# Side-chain choices in a minibinder against Mycoplasma IF-1

The target was translation initiation factor IF-1 from Mycoplasma, a small protein that helps bacterial ribosomes begin protein synthesis. The site combined hydrophobic side chains on its strands with neighbouring loops that offered both polar and nonpolar groups.

Target sequence: MSKDSSKFSLEGKVVKMVTAENVKVELSNKKVMDCHLAKKLKKYSSYILEGDPVIVEIDPYDLSKGKIIERIKVR

Starting minibinder, 77 residues: NEEEEDDSPAAVARARAAARRAIDLLKRELPDDERGRFLVELLGNELNREGRISARQGRSAARFIRKYIAYKKREAQ

A model of the two together, with the target as the first chain:
Amino acid sequence: MSKDSSKFSLEGKVVKMVTAENVKVELSNKKVMDCHLAKKLKKYSSYILEGDPVIVEIDPYDLSKGKIIERIKVR
Amino acid sequence: NEEEEDDSPAAVARARAAARRAIDLLKRELPDDERGRFLVELLGNELNREGRISARQGRSAARFIRKYIAYKKREAQ
């Protein structure tokens, strides 16, 4: 399946940074989704803090975890 | 090859309508699906945010939902 044609990205807020493979993100429906950092972000995991806005990518074929693909710069 | 980023009011309205139709379809086709109810709530909130959803995001939401419905129906059979 083409991965780019089927995925959807939305903004969320980091509520707990456990590990690069386990980040809790609150979505606009107020529910918390388990996410992991995309590979390119793993080296920046120490700069991702609770409260940070992020972009989460979700896959219709696997909704068990979202993927954090971007950190939205606040400043 | 054409419409990369068209955020005219008409394009946004069409994309939002397509996403709403897909959400309504999800409600009809998978009413007992827990993940489906999660998506209805999540994507409905995205369409209702005070910010704005781009035409591209609206089309992506619609495509995502339709792929999800097709996948769940195939998996159930």

Every structure and binding outcome here was computed, not measured. Each trial edited the best design so far, called the template. At the start, binder helix 2 lay against the target around Leu10 and Leu27 to Lys31, while helix 3 covered target Phe8 and the loop around Pro60.

## 1. Glu41Asp and Glu46Ser

In helix 2, binder Glu41 touched target Asn29 and formed a salt bridge with Lys31. Binder Glu46 rested on target Leu10 and hydrogen-bonded to Ser28. With both shortened, the prediction was that the binder might well bind far less avidly, so the template stayed.

The variant could not be placed reliably. Serine may have been too short to span glutamate's partners, but the paired edits left the cause open.

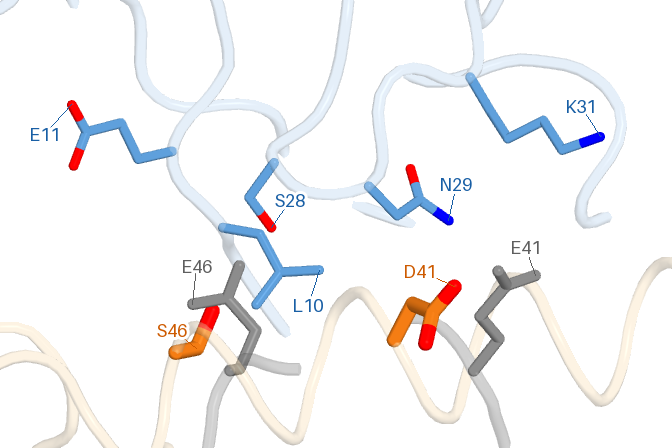
Binder edits Glu41Asp and Glu46Ser, with old side chains in gray, new ones in orange, and target residues including Leu10, Ser28, Asn29 and Lys31 in blue. Here and below, any dashes link polar atoms that lie close in one sampled model; the description keeps to bonds found in a majority of the models.

## 2. Phe64Tyr and Tyr68Ile

In helix 3, binder Phe64 sat among target Lys7, Phe8, Ile58, Asp59 and Pro60, and binder Tyr68 covered target Pro60 and Leu63. With these edits, the modelled binder appeared to bind far less tightly, and neither was kept.

No dependable bound arrangement emerged. Burying a new hydroxyl at position 64 could have been costly, as could losing the ring at 68.

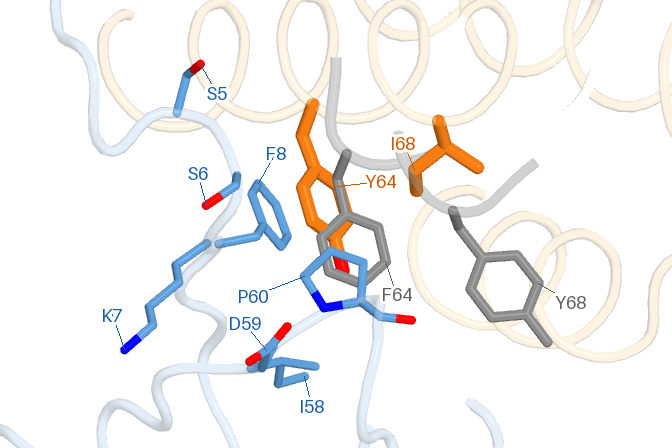
Phe64Tyr and Tyr68Ile beside target Lys7, Phe8, Ile58 and Pro60.

## 3. Leu43Tyr and Glu46Leu

Binder Leu43 reached from helix 2 to target Phe8, while binder Glu46 met target Leu10 and Ser28. Versus the template, the variant was probably a much weaker binder, going by the prediction, and was dropped.

Its placement was uncertain. Leucine could not supply glutamate's side-chain hydrogen bond, and the tyrosine hydroxyl may have lacked a partner.

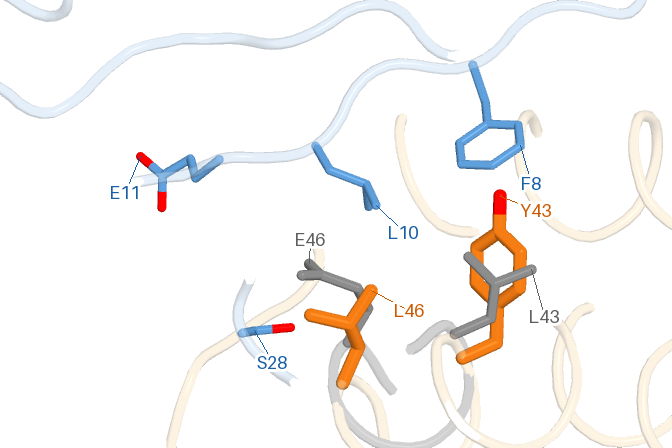
Leu43Tyr and Glu46Leu with target Phe8, Leu10 and Ser28.

## 4. Ser60Trp

Binder Ser60, a small residue in helix 3, lay against target Phe8. Predicted affinity following Ser60Trp fell sharply relative to the template, so serine stayed.

The model gave no trustworthy complex. The likeliest explanation was crowding, with too little room for an indole where the helix approached the target.

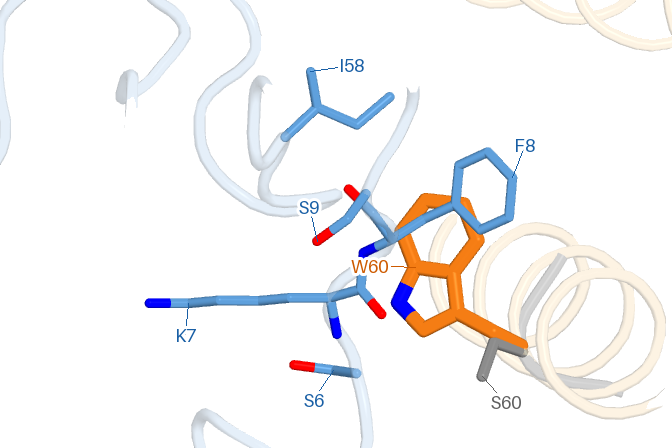
Ser60Trp laid onto the template's pose, with target Lys7, Phe8, Ser9 and Ile58.

## 5. Phe38Glu and Glu41Tyr

Binder Phe38 in helix 2 leaned on target Lys31, and binder Glu41 paired with that lysine while touching target Asn29. Computed binding after these edits deteriorated, and the template stood.

Binder Glu38 only grazed the lysine, and Tyr41 kept the asparagine contact without the salt bridge. Binder Gln57 gained contact with target Phe8 and a hydrogen bond to the Ser9 backbone, apparently too little to offset the looser hold on the lysine.

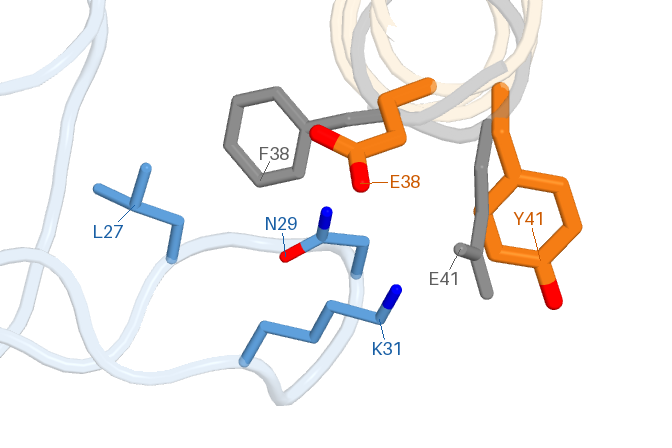
Phe38Glu and Glu41Tyr near target Leu27, Asn29 and Lys31.

## 6. Glu46Asn and Lys67Phe

Binder Glu46 bridged target Leu10 and Ser28, and binder Lys67 in helix 3 touched target Ser6 and Pro60. Of the template and this variant, the better predicted binder was the template, which was retained.

The new contacts could not be read with confidence. Asparagine can hydrogen-bond but may have lacked glutamate's reach or charge, and the bulky ring at 67 was another possible cause.

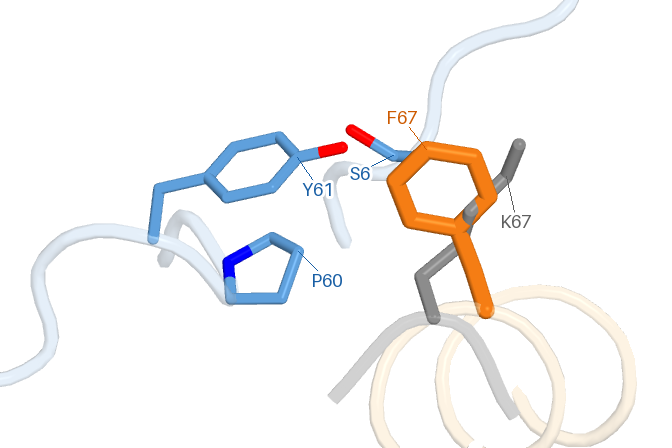
Lys67Phe with target Ser6, Pro60 and Tyr61.

## 7. Glu41Asp and Asn45Thr

Binder Glu41 engaged target Asn29 and Lys31. One turn along, binder Asn45 touched target Ser28 and hydrogen-bonded to its backbone. With these edits, the model suggested that the binder might well bind more avidly, and the variant became the template.

Binder Asp41 kept the salt bridge and added a hydrogen bond to target Asn29. Binder Thr45 gave up the backbone bond but nestled against target Ser28 and Asn29. The compact pair probably fitted this loop better, though neither edit earned the credit alone. The result also pointed to Glu46Ser as the likelier problem in trial 1.

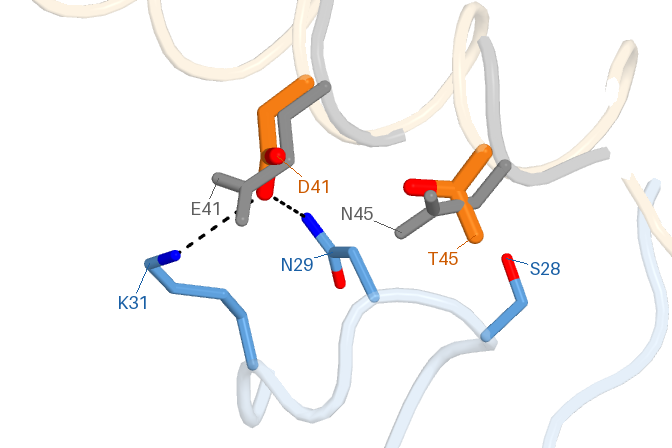
Glu41Asp and Asn45Thr beside target Ser28, Asn29 and Lys31.

## 8. Asp41Phe and Leu43Asn

Binder Asp41 made polar links to target Asn29 and Lys31, while binder Leu43 touched target Phe8. With both replaced, the binder appeared in the prediction to bind much less tightly, and the edits were discarded.

No convincing complex formed. Both changes plausibly mismatched their surroundings, putting a nonpolar ring beside polar partners and an amide against a hydrophobic patch.

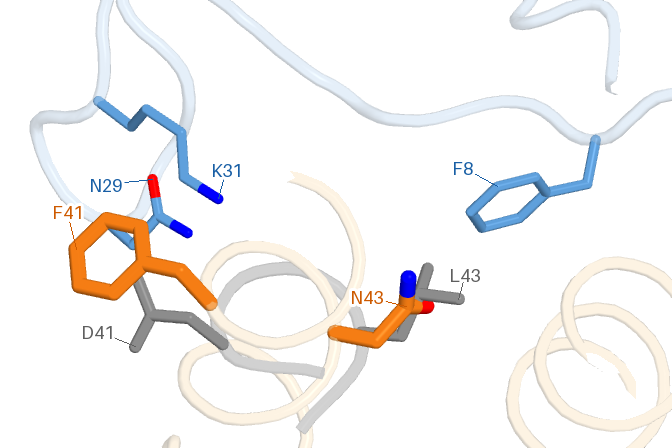
Asp41Phe and Leu43Asn with target Phe8, Asn29 and Lys31.

## 9. Glu46Pro

Binder Glu46 still contacted target Leu10 and Ser28 from helix 2. Versus the template, the proline variant was predicted to be by far the weaker binder, so glutamate remained.

The binding geometry was unresolved. Proline offers no side-chain hydrogen bond and lacks the backbone NH that a helix uses, so it may have disturbed both contact and fold.

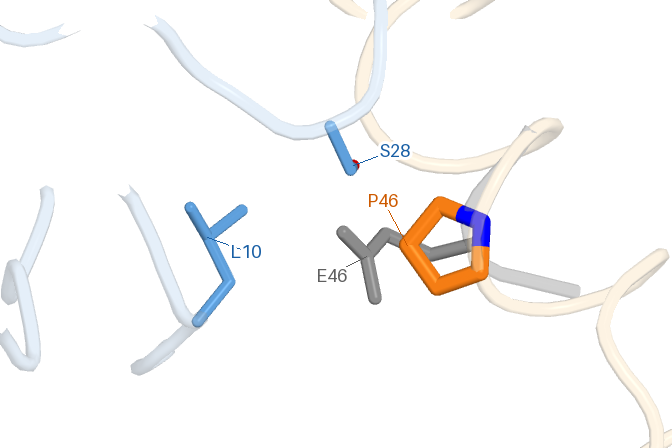
Glu46Pro beside target Leu10 and Ser28.

## 10. Lys67Ala

Binder Lys67 lay against target Ser6 and Pro60. Predicted affinity following Lys67Ala increased over the template, and the edit was carried forward.

Alanine kept only the proline contact, so added contacts did not explain the gain. Its strong helix preference may have helped, as may removing a long, flexible chain that binding would have restrained.

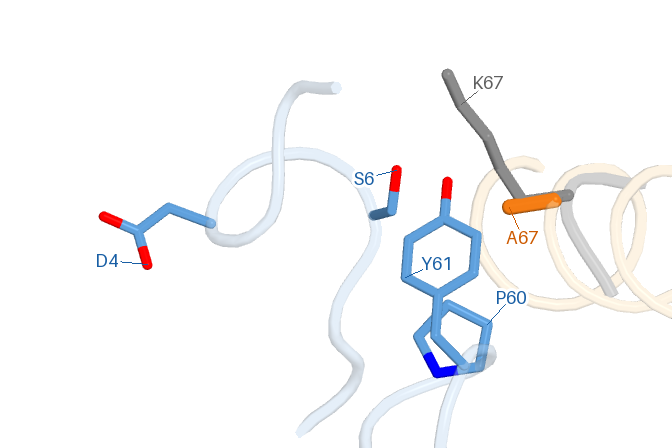
Lys67Ala with target Asp4, Ser6, Pro60 and Tyr61.

## 11. Ala18Glu and Tyr71Phe

Binder Ala18 in helix 1 had no persistent contact with the target, while binder Tyr71 in helix 3 met target Tyr61. Modelled binding after these edits remained comparable, and the template was unchanged.

Binder Glu18 also stayed out of the interface, and Phe71 preserved the aromatic contact. This suggested that the hydroxyl at 71 contributed little.

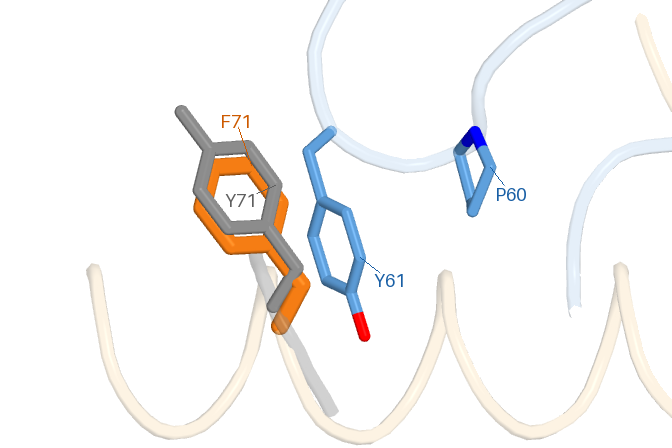
Tyr71Phe near target Pro60 and Tyr61.

## 12. Asn1Ser and Leu43Phe

Asn1, at the binder's N-terminus, had no lasting target partner, and binder Leu43 rested on target Phe8. Of the two designs, the better predicted binder was the variant, which became the template.

Binder Ser1 remained unengaged, while Phe43 met the same target ring. A broader aromatic contact was the likely benefit, although the edit was not tested alone. It also made ring size an unlikely explanation for trial 3.

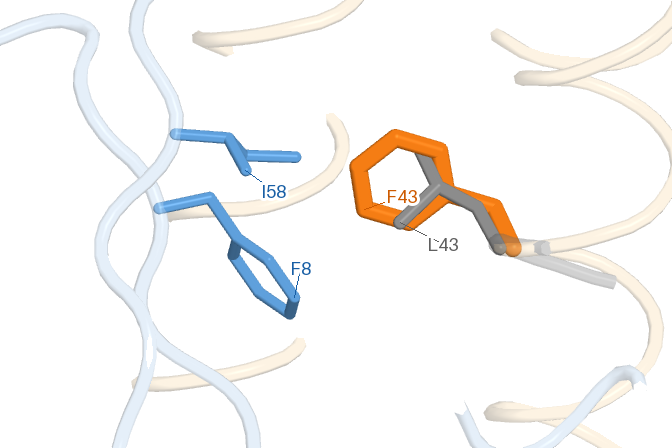
Leu43Phe with target Phe8 and Ile58.

## 13. Gln57Asn and Phe64Val

In helix 3, binder Gln57 only brushed target Phe8, whereas binder Phe64 spanned target Lys7, Phe8 and Ile58 to Pro60. With these edits, the calculation indicated that the binder might well bind far less avidly, and both were rejected.

Binder Val64 no longer reached target Ile58 or Asp59, and binder Tyr68 lost target Pro60. Binder Asn57 merely skimmed target Ser9. Valine probably underfilled the space the ring had occupied, though its effect was not isolated.

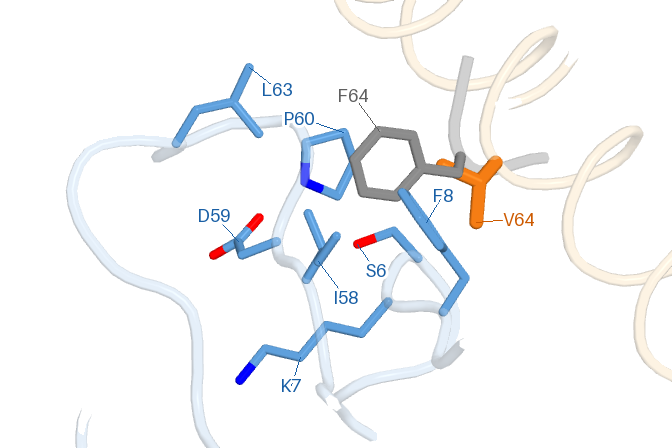
Phe64Val among target Lys7, Phe8, Ile58, Asp59 and Pro60.

## 14. Ala61Leu

Binder Ala61 in helix 3 touched target Phe8. With Ala61Leu, the modelled binder appeared to bind just as tightly, so the template kept alanine.

Leucine held the same contact, and binder Phe43 now also reached target Ile58. There seemed to be room for extra hydrophobic bulk here, without a clear reward for it.

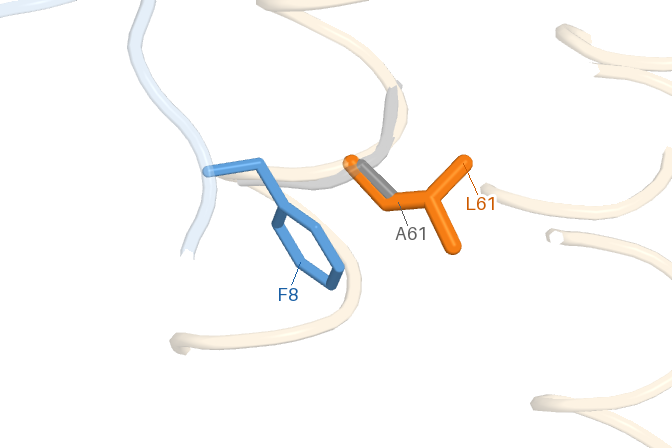
Ala61Leu beside target Phe8.

## 15. Gln57Arg and Tyr68Phe

Binder Gln57 made glancing contact with target Phe8, and binder Tyr68 lay over target Pro60 and Leu63. Versus the template, the variant was probably an equally good binder by prediction, and it was not adopted.

Binder Arg57 settled against target Phe8 and hydrogen-bonded to the Ser9 backbone. Binder Phe68 retained tyrosine's partners, suggesting that the ring did the work.

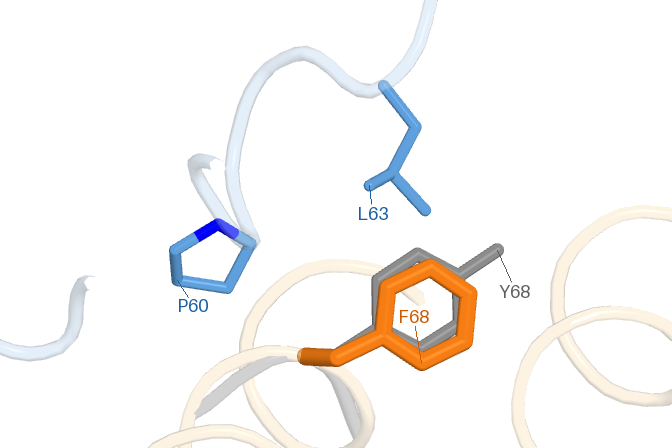
Tyr68Phe with target Pro60 and Leu63.

## 16. Gln57Arg

Binder Gln57, at the fringe of target Phe8, was now changed alone. Predicted affinity following Gln57Arg was maintained, and the template stayed.

Arginine again contacted target Phe8 and the Ser9 backbone. The cost of ordering and desolvating it may have cancelled any benefit. Comparison with trial 15 implied that Tyr68Phe was roughly neutral too.

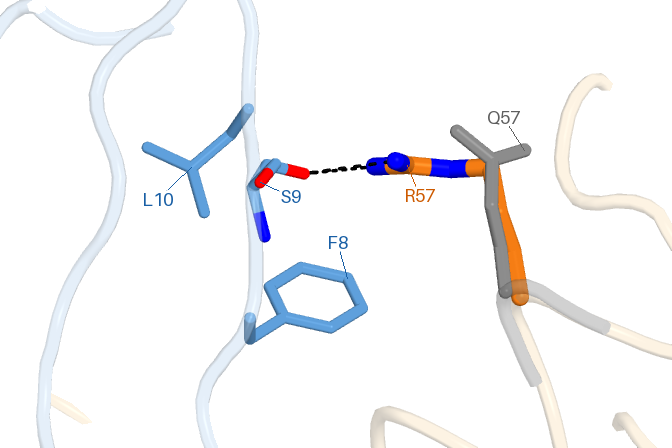
Gln57Arg near target Phe8, Ser9 and Leu10.

## The best design and what the target wanted

The best design came from trial 12 and carried Asn1Ser, Glu41Asp, Leu43Phe, Asn45Thr and Lys67Ala. It was predicted to bind far better than the start, with a confidently modelled interface.

Final sequence: SEEEEDDSPAAVARARAAARRAIDLLKRELPDDERGRFLVDLFGTELNREGRISARQGRSAARFIRAYIAYKKREAQ

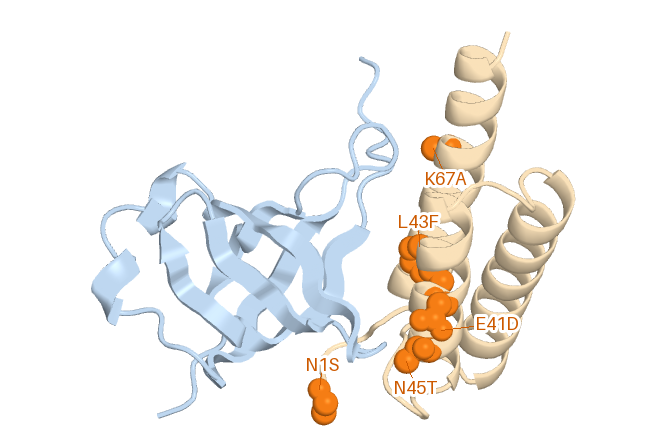
The final complex, with the target in pale blue, the binder in pale orange and side chains that differ from the start as orange spheres.

The predictions favored an aromatic centre, with binder Phe43 and Phe64 against target Phe8 and the latter ring extending to target Ile58, Asp59 and Pro60. Rings at binder positions 68 and 71 covered target Pro60, Tyr61 and Leu63, and either tyrosine or phenylalanine served. Binder Leu42 lay on target Leu10, Leu27 and Asn29, and binder Arg35 and Leu39 on target Leu63, though none of these was varied.

Along the polar edge, they favored binder Asp41 hydrogen-bonding to target Asn29, compact Thr45 alongside, and Glu46 reaching target Ser28. Binder Phe38 covered target Leu27 and Lys31, while the salt bridge from position 41 was not evident in the final model. Small residues suited binder positions 60 and 67, whereas larger ones at 57 and 61 brought no predicted gain.

The changes to avoid were great bulk at 60 and proline at 46. More tentatively, because most evidence came from paired edits, the predictions argued against a ring at 41, polar groups at 43, and replacing Glu46 or Phe64, since every variant that lost either was expected to bind more weakly.